# An antibody Fv against the UPF0358 protein SAMEA4384403_01712

The starting design was an antibody Fv that lay across a largely helical face of the Mammaliicoccus UPF0358 protein SAMEA4384403_01712. All complexes were modelled, and the binding outcomes were predicted from them rather than measured.

Target sequence: MHYDAEICQKAYDQLYNDSEKILQLIKVQMDNLTMPQCPLYEEVLDTQMFGLQKEVDFAVQIGLVDREKGQTLMASLEKELSKLHDAFTNA

Starting design: VH: EVQLVESGGGLIQPGGSLRLSCAASGFSLDLDDMSWVRQAPGKGLEWVSVILIFGITYYADSVKGRFTISRDNSKNTLYLQMSSLRAEDTAVYYCARLHQGIMDYWGQGTMVTVSS VL: DIQMTQSPFTLSASVGDRVTITCRASQSISSWLNWYQQKPGKAPKLLIYAASNLQSGVPSRFSGSESGTDFTLTISSLQPEDFATYYCQQYLLDPYTFGQGTKVEIK

Folding the sequences together gives this model.
Amino acid sequence: MHYDAEICQKAYDQLYNDSEKILQLIKVQMDNLTMPQCPLYEEVLDTQMFGLQKEVDFAVQIGLVDREKGQTLMASLEKELSKLHDAFTNA
Amino acid sequence: EVQLVESGGGLIQPGGSLRLSCAASGFSLDLDDMSWVRQAPGKGLEWVSVILIFGITYYADSVKGRFTISRDNSKNTLYLQMSSLRAEDTAVYYCARLHQGIMDYWGQGTMVTVSS
Amino acid sequence: DIQMTQSPFTLSASVGDRVTITCRASQSISSWLNWYQQKPGKAPKLLIYAASNLQSGVPSRFSGSESGTDFTLTISSLQPEDFATYYCQQYLLDPYTFGQGTKVEIK
Repeated sequence: MHYDAEICQKAYDQLYNDSEKILQLIKVQMDNLTMPQCPLYEEVLDTQMFGLQKEVDFAVQIGLVDREKGQTLMASLEKELSKLHDAFTNA
Repeated sequence: EVQLVESGGGLIQPGGSLRLSCAASGFSLDLDDMSWVRQAPGKGLEWVSVILIFGITYYADSVKGRFTISRDNSKNTLYLQMSSLRAEDTAVYYCARLHQGIMDYWGQGTMVTVSS
Repeated sequence: DIQMTQSPFTLSASVGDRVTITCRASQSISSWLNWYQQKPGKAPKLLIYAASNLQSGVPSRFSGSESGTDFTLTISSLQPEDFATYYCQQYLLDPYTFGQGTKVEIK
């Protein structure tokens, strides 16, 4: 498919913004490792990641967003989640 | 052929301001996290700041509130805006790419000297 | 903050020696640790990432290992080009702290 560059940029910007929101949730948890943690927070983050993965898959499949850019967004978030998991379980 | 070239260093008086630049080539800044690391003469490495691909930033306590990391993706350039400079900020400043969290490429550094 | 304590601070060795440098984290960091080499007047160079993985282009005489919060960089047979300062770095939690460095000198 061939799209106007403006709509492709808009699609990427939406994915970027959604990714940033999830990263902010991760950052809050990273900044507060010593405080009591809600057990359901990991489930909330996993649900958010699943939803984002579906958005990214859709955008890449229909050609709105480059596969490398979509993979980079997800890999960056997965890296930060792995750090949170390791930090939380070892704290 | 990833390359990082720092510039903007020099001699500045205490209390002054300076902006460092890091021109990147061989990769796009919007695809990797970027970091500044400094080294005072004869001393070890000190992490200064990081900017994630999503624009979230972290700072060392020693520079928090005085330094701002930013980037311009259209110029593929990373910046470090330094203000309220102190003698202890004297160092070689390196920019580094964090690919999957790992500082795999470093620039050659730019020297900042803060002297009264 | 996670403190990274390197030892020794300075190490004198001869070409051919087996060299061991240790880095201790103040808390568990899993395998989120890198090793860097720095020669005078040069930028640091990545040697080992994720505690034990050898970076591409780094000679196989370099290796990394971990046991609990102790991390070790080993040079199996020291070469003339290996005289340098070595740093560990944790990258689990900001600030991504470095050890203070180990200078490897000619005996």

Binder residues carry the prefix HC (heavy chain) or LC (light chain), and unprefixed residues belong to the target. Numbering is sequential along each chain.

In CDR-H2, HC Ile53, HC Phe54 and HC Gly55 made backbone hydrogen bonds to Tyr16, with HC Phe54 resting among Leu23, Leu73 and Leu77. HC Asp33 formed a salt bridge with Lys79. LC Trp32 lay along Lys79, Ser82, Lys83 and Asp86, while CDR-L3 reached Met30 and Leu33.

## The hydrophobic patches and their neighbours

The first mutant changed HC phenylalanine 54 to leucine and LC leucine 93 to phenylalanine, giving a predicted gain in binding. HC Leu54 kept the backbone bond to Tyr16 and contact with Ser19, Leu23 and Leu77, but gave up Leu73 and Ser76. LC Phe93 added Ala87 to its contacts with Met30 and Leu33, and LC Tyr96 gained a hydrogen bond to Lys83. The ring may have covered this nonpolar patch better, although neither replacement was tested alone. Both were carried forward.

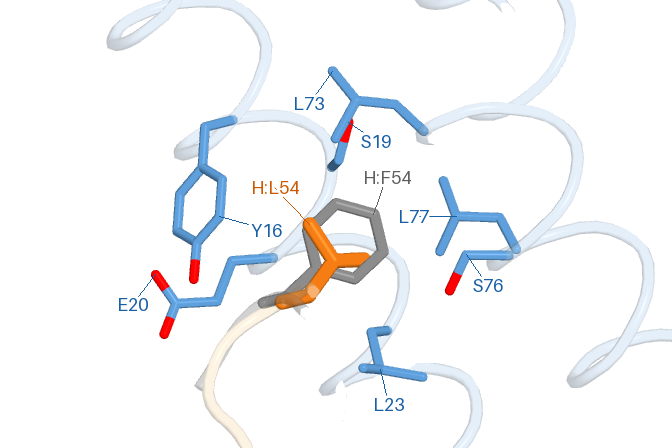
HC phenylalanine 54 to leucine near Tyr16, Leu23 and Leu77, with the old side chain gray, the new one orange and target residues blue. Here and below, any dashes link polar atoms that lie close in one sampled model; only those that persist from model to model count as bonds in the text.

Changing HC leucine 54 to alanine and HC tyrosine 58 to isoleucine was predicted to weaken binding. Alanine retained only the backbone bond to Tyr16, and HC Ile58 merely grazed Lys27, where tyrosine had packed. A new salt bridge from LC Asp94 to Lys27 apparently could not make up for the lost packing.

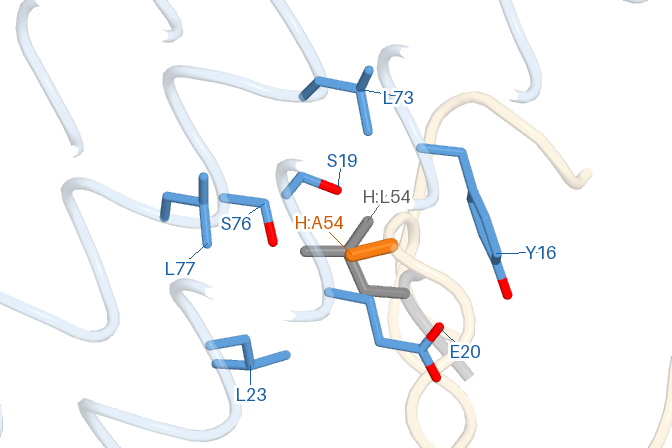
HC leucine 54 to alanine beside Tyr16, Ser19, Leu23 and Leu77.

LC tryptophan 32 to tyrosine, paired with LC phenylalanine 93 to serine, produced a large predicted loss. The mutant could not be placed reliably on the target, so its contacts were unknown. Both side chains became smaller, plausibly reducing coverage around Lys83 and Met30.

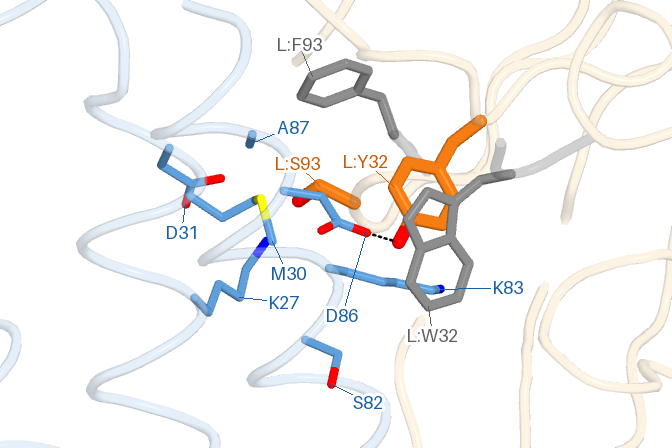
LC tryptophan 32 to tyrosine and LC phenylalanine 93 to serine, with Met30, Lys83, Asp86 and Ala87.

The combination of HC leucine 29 to isoleucine and HC isoleucine 56 to leucine was predicted to strengthen binding. HC position 29 had no stable target contact before or after, and HC Leu56 met Leu23 and Lys27 as isoleucine had. HC Tyr58 lost its contact with Lys27. These contacts did not explain the gain, but both replacements entered the best design so far.

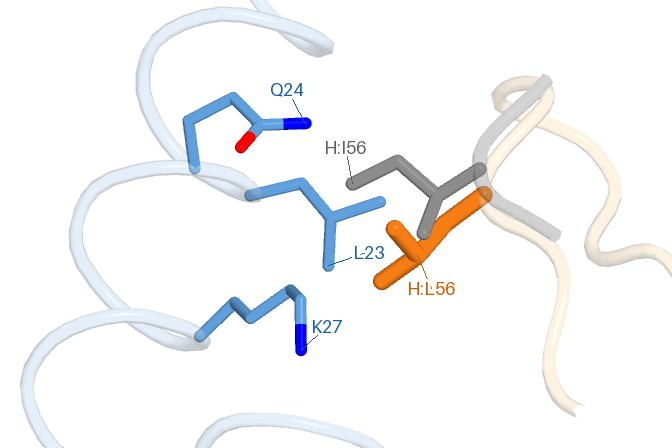
HC isoleucine 56 to leucine beside Leu23, Gln24 and Lys27.

## Around target Thr72 and Lys79

A mutant carrying HC leucine 31 to aspartate and LC leucine 92 to methionine showed a large predicted loss. HC Asp31 traded packing against Glu68 and Thr72 for a salt bridge with Lys69. LC Met92 met Asp86 and Ala87 instead of Met30 and Lys83, and LC Trp32 stopped packing against Asp86. Surface salt bridges compete with water, so the new pair may have been worth less than the packing surrendered.

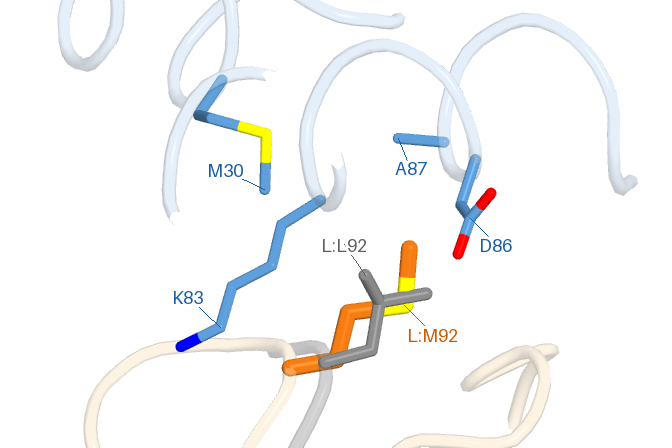
LC leucine 92 to methionine among Met30, Lys83, Asp86 and Ala87.

HC isoleucine 53 to proline with LC serine 28 to glutamate was predicted to weaken binding sharply. Proline still touched Thr72 but lost the backbone bond to Tyr16, perhaps because it lacks an amide hydrogen and restricts loop shape. LC Glu28 remained against Asn90 without the hydrogen bond that serine had made.

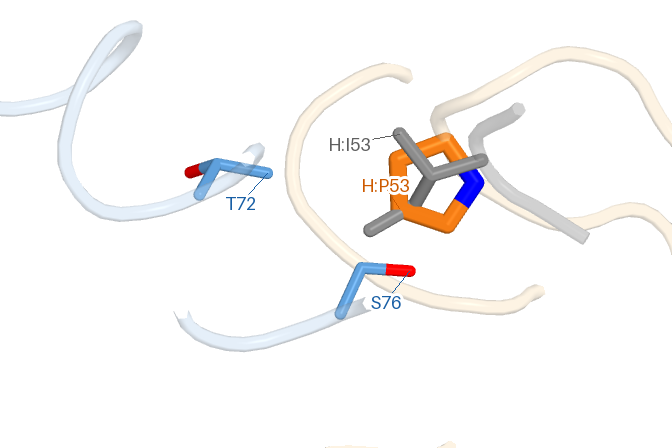
HC isoleucine 53 to proline beside Thr72 and Ser76.

Changing HC aspartate 33 to tyrosine and LC serine 30 to asparagine brought a large predicted loss, and no dependable binding arrangement emerged. The aspartate had paired with Lys79, despite lying near the like-charged Glu80, and the serine had hydrogen-bonded to Asp86. Neutral tyrosine cannot form that salt bridge, which may account for part of the loss.

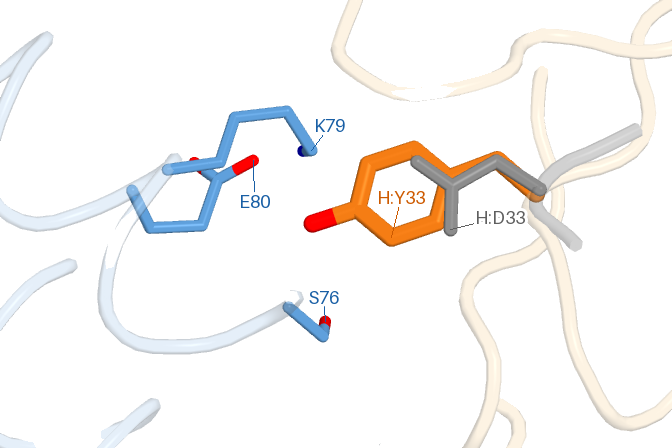
HC aspartate 33 to tyrosine, laid onto the earlier design's pose, with Ser76, Lys79 and Glu80.

With HC isoleucine 53 to phenylalanine and LC leucine 92 to phenylalanine, binding was predicted to weaken. Both rings kept the existing contacts, with HC Phe53 adding Leu73 and Ser76 and LC Phe92 adding Asp86 and Ala87. However, HC Asp33 lost its salt bridge to Lys79, HC Leu54 left Leu77, and HC Leu56 left Lys27. The extra bulk seemed to extend local packing at the expense of the wider fit.

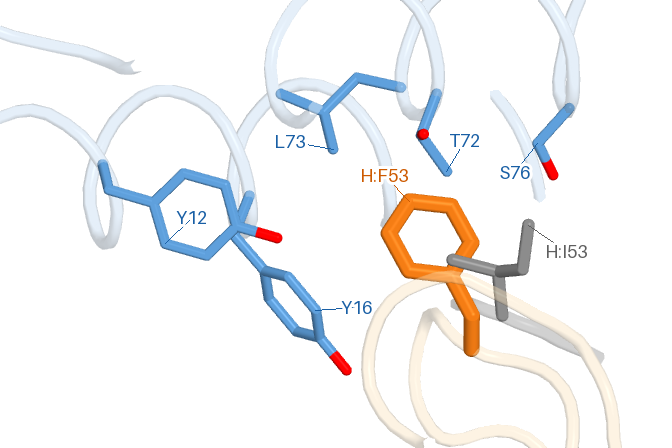
HC isoleucine 53 to phenylalanine near Tyr16, Thr72, Leu73 and Ser76.

## Around target Asp86 and Tyr16

HC leucine 54 to glutamine and LC tryptophan 32 to glutamine together caused a large predicted loss. The modelled complex was too uncertain for contacts to be assigned. Flexible polar side chains had replaced both the leucine against Leu23 and Leu77 and the indole spanning Lys79 to Asp86, probably undermining the packing of both chains.

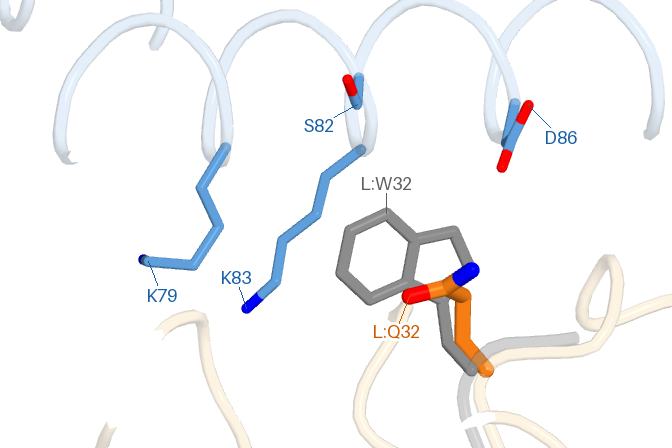
LC tryptophan 32 to glutamine, laid onto the earlier design's pose, with Lys79, Ser82, Lys83 and Asp86.

The next mutant, HC glycine 101 to tryptophan with LC tryptophan 32 to arginine, was predicted to weaken binding greatly. HC Trp101 packed against Lys79, which glycine had scarcely reached. LC Arg32 formed a salt bridge with Asp86, hydrogen-bonded to Ser82 and touched Lys83, but lacked the indole's broad packing. Hydrogen bonds from LC Ser30 to Asp86 and from the LC Tyr91 backbone to Lys83 disappeared. Complementary charge appeared to be a poor substitute for a flat ring here.

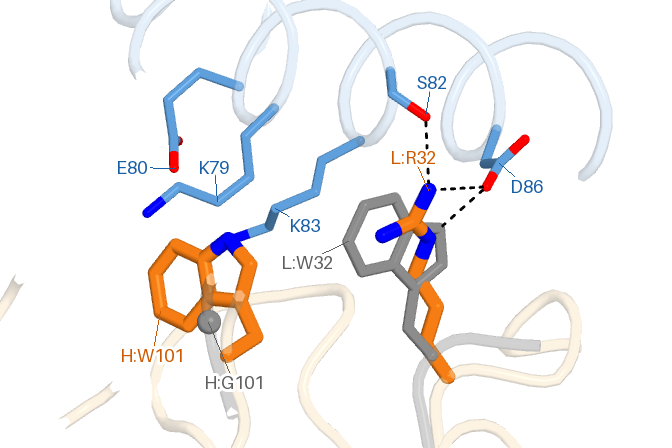
LC tryptophan 32 to arginine and HC glycine 101 to tryptophan, with Lys79, Ser82, Lys83 and Asp86.

For HC isoleucine 53 to alanine with LC serine 28 to asparagine, the predicted loss was large. Alanine kept the backbone bond to Tyr16 but no longer reached Thr72, whereas LC Asn28 preserved serine's interactions with Asn90. This pointed to the missing isoleucine packing as the likelier cause, without isolating it.

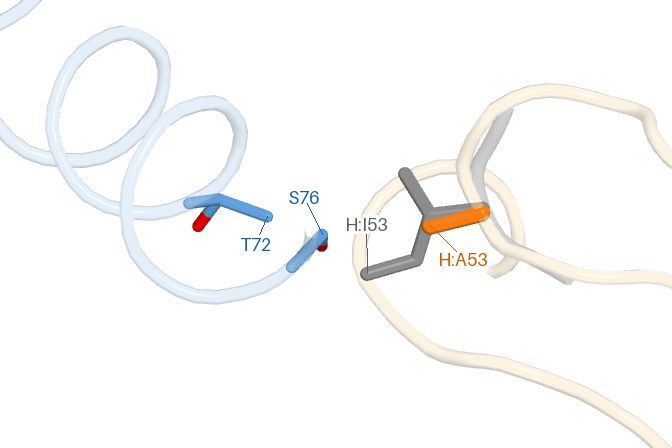
HC isoleucine 53 to alanine beside Thr72 and Ser76.

Pairing HC leucine 54 to glutamine with LC leucine 92 to phenylalanine gave a predicted loss. Glutamine gained hydrogen bonds to Ser19 and Ser76 but left Leu77. As in the other LC Phe92 mutant, the ring added Asp86 and Ala87 while the HC Asp33 salt bridge vanished. The loss was milder than when HC Gln54 accompanied LC Gln32, suggesting that removing the tryptophan had contributed to that earlier result.

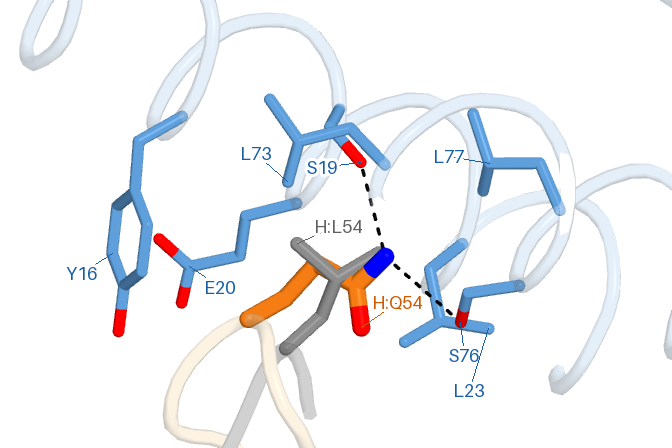
HC leucine 54 to glutamine among Ser19, Leu23, Ser76 and Leu77.

HC leucine 54 to histidine with LC tyrosine 96 to glutamate was predicted to weaken binding severely. Histidine hydrogen-bonded to Ser19 and Ser76 and still met Leu23 and Leu77, but no longer packed against Tyr16. LC Glu96 lost tyrosine's hydrogen bond to Lys83 and found no lasting partner despite its opposite charge. LC Ser30 also lost its bond to Asp86. The new polar bonds may not have repaid the cost of shedding water.

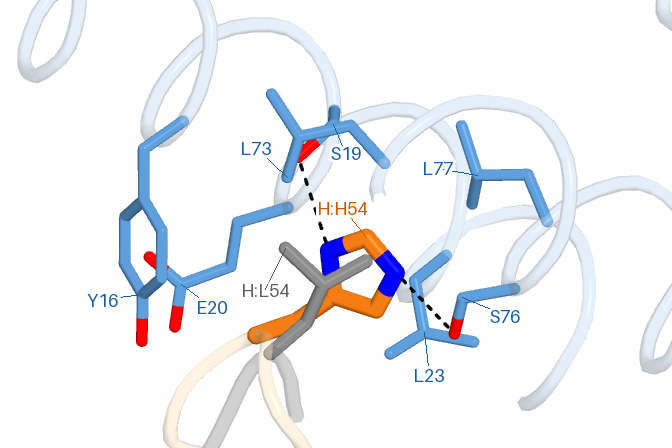
HC leucine 54 to histidine near Tyr16, Ser19, Leu23 and Ser76.

## The light-chain loops near target Asn90, Lys83 and Lys27

Changing LC serine 28 to histidine and LC serine 30 to leucine led to a predicted loss. Both new side chains touched Asn90, and leucine also met Asp86, but the serines' hydrogen bonds to these residues were gone. LC Trp32 lost contact with Lys79 as well. This polar surface seemed better served by small hydrogen-bonding groups than by added bulk.

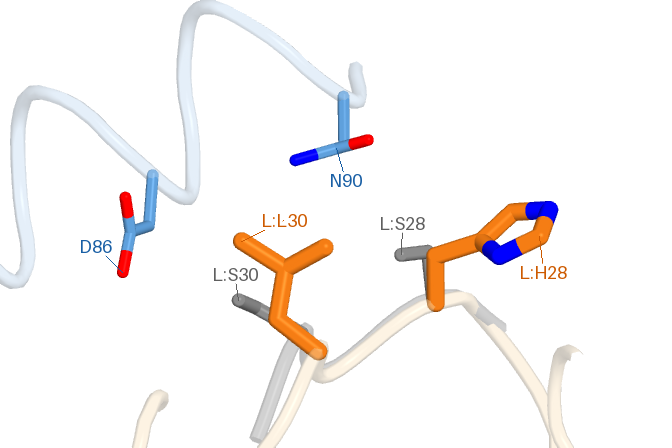
LC serine 28 to histidine and LC serine 30 to leucine beside Asp86 and Asn90.

Changing LC tyrosine 91 to threonine and LC aspartate 94 to glutamate yielded a predicted gain, and both replacements were kept. Threonine preserved the backbone bond to Lys83. Where aspartate had made no consistent contact, the longer glutamate formed a salt bridge with Lys27, although it also approached Glu80. HC Ile53 added contact with Ser76, and HC Leu54 with Glu20. LC Asp94 had reached Lys27 in several mutants that lost other contacts, so glutamate may have allowed the pairing without that cost. Its contribution was not separated from threonine's.

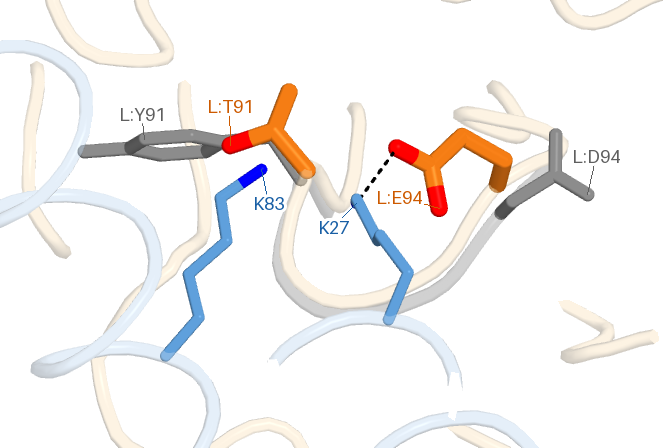
LC tyrosine 91 to threonine and LC aspartate 94 to glutamate, with Lys27 and Lys83.

## The interface as a whole

This last mutant was the best design overall, with a confidently modelled interface and a large predicted gain over the start. It carried HC Ile29, HC Leu54, HC Leu56, LC Thr91, LC Phe93 and LC Glu94.

Final design: VH: EVQLVESGGGLIQPGGSLRLSCAASGFSIDLDDMSWVRQAPGKGLEWVSVILILGLTYYADSVKGRFTISRDNSKNTLYLQMSSLRAEDTAVYYCARLHQGIMDYWGQGTMVTVSS VL: DIQMTQSPFTLSASVGDRVTITCRASQSISSWLNWYQQKPGKAPKLLIYAASNLQSGVPSRFSGSESGTDFTLTISSLQPEDFATYYCQQTLFEPYTFGQGTKVEIK

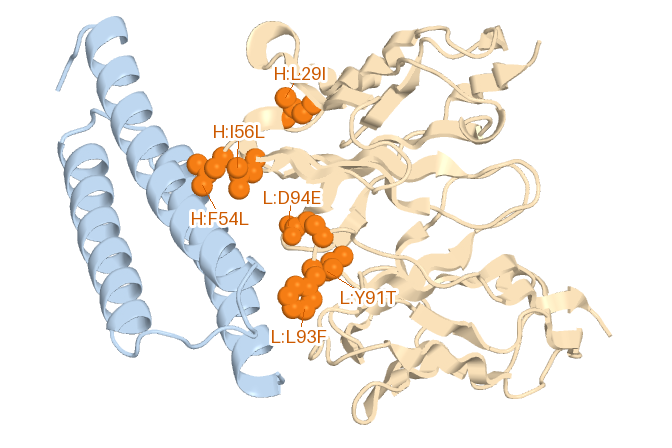
The final complex, with the target pale blue, the binder pale orange and side chains that differ from the start as orange spheres.

Because replacements came in pairs, preferences at single positions remained inferences. On the heavy chain, the predictions favored medium-sized aliphatic side chains: HC Leu31 and HC Ile53 against Thr72, HC Leu54 against Leu23 and Leu77, and HC Leu56 against Leu23 and Lys27, with the CDR-H2 backbone bonded to Tyr16. On the light chain, they favored broad rings, with LC Trp32 along Lys79 to Asp86 and LC Phe93 over Met30, Leu33 and Ala87. Around this packing, they favored acidic HC Asp33 and LC Glu94 opposite Lys79 and Lys27, and hydroxyl-bearing LC Ser30 and LC Tyr96 opposite Asp86 and Lys83.

The predictions disfavored replacing LC Trp32, placing alanine, proline or a ring at HC position 53, making HC position 54 very small or polar, and enlarging LC Leu92. New contacts generally accompanied a predicted gain only when the established hydrogen bonds and the salt bridge to Lys79 survived.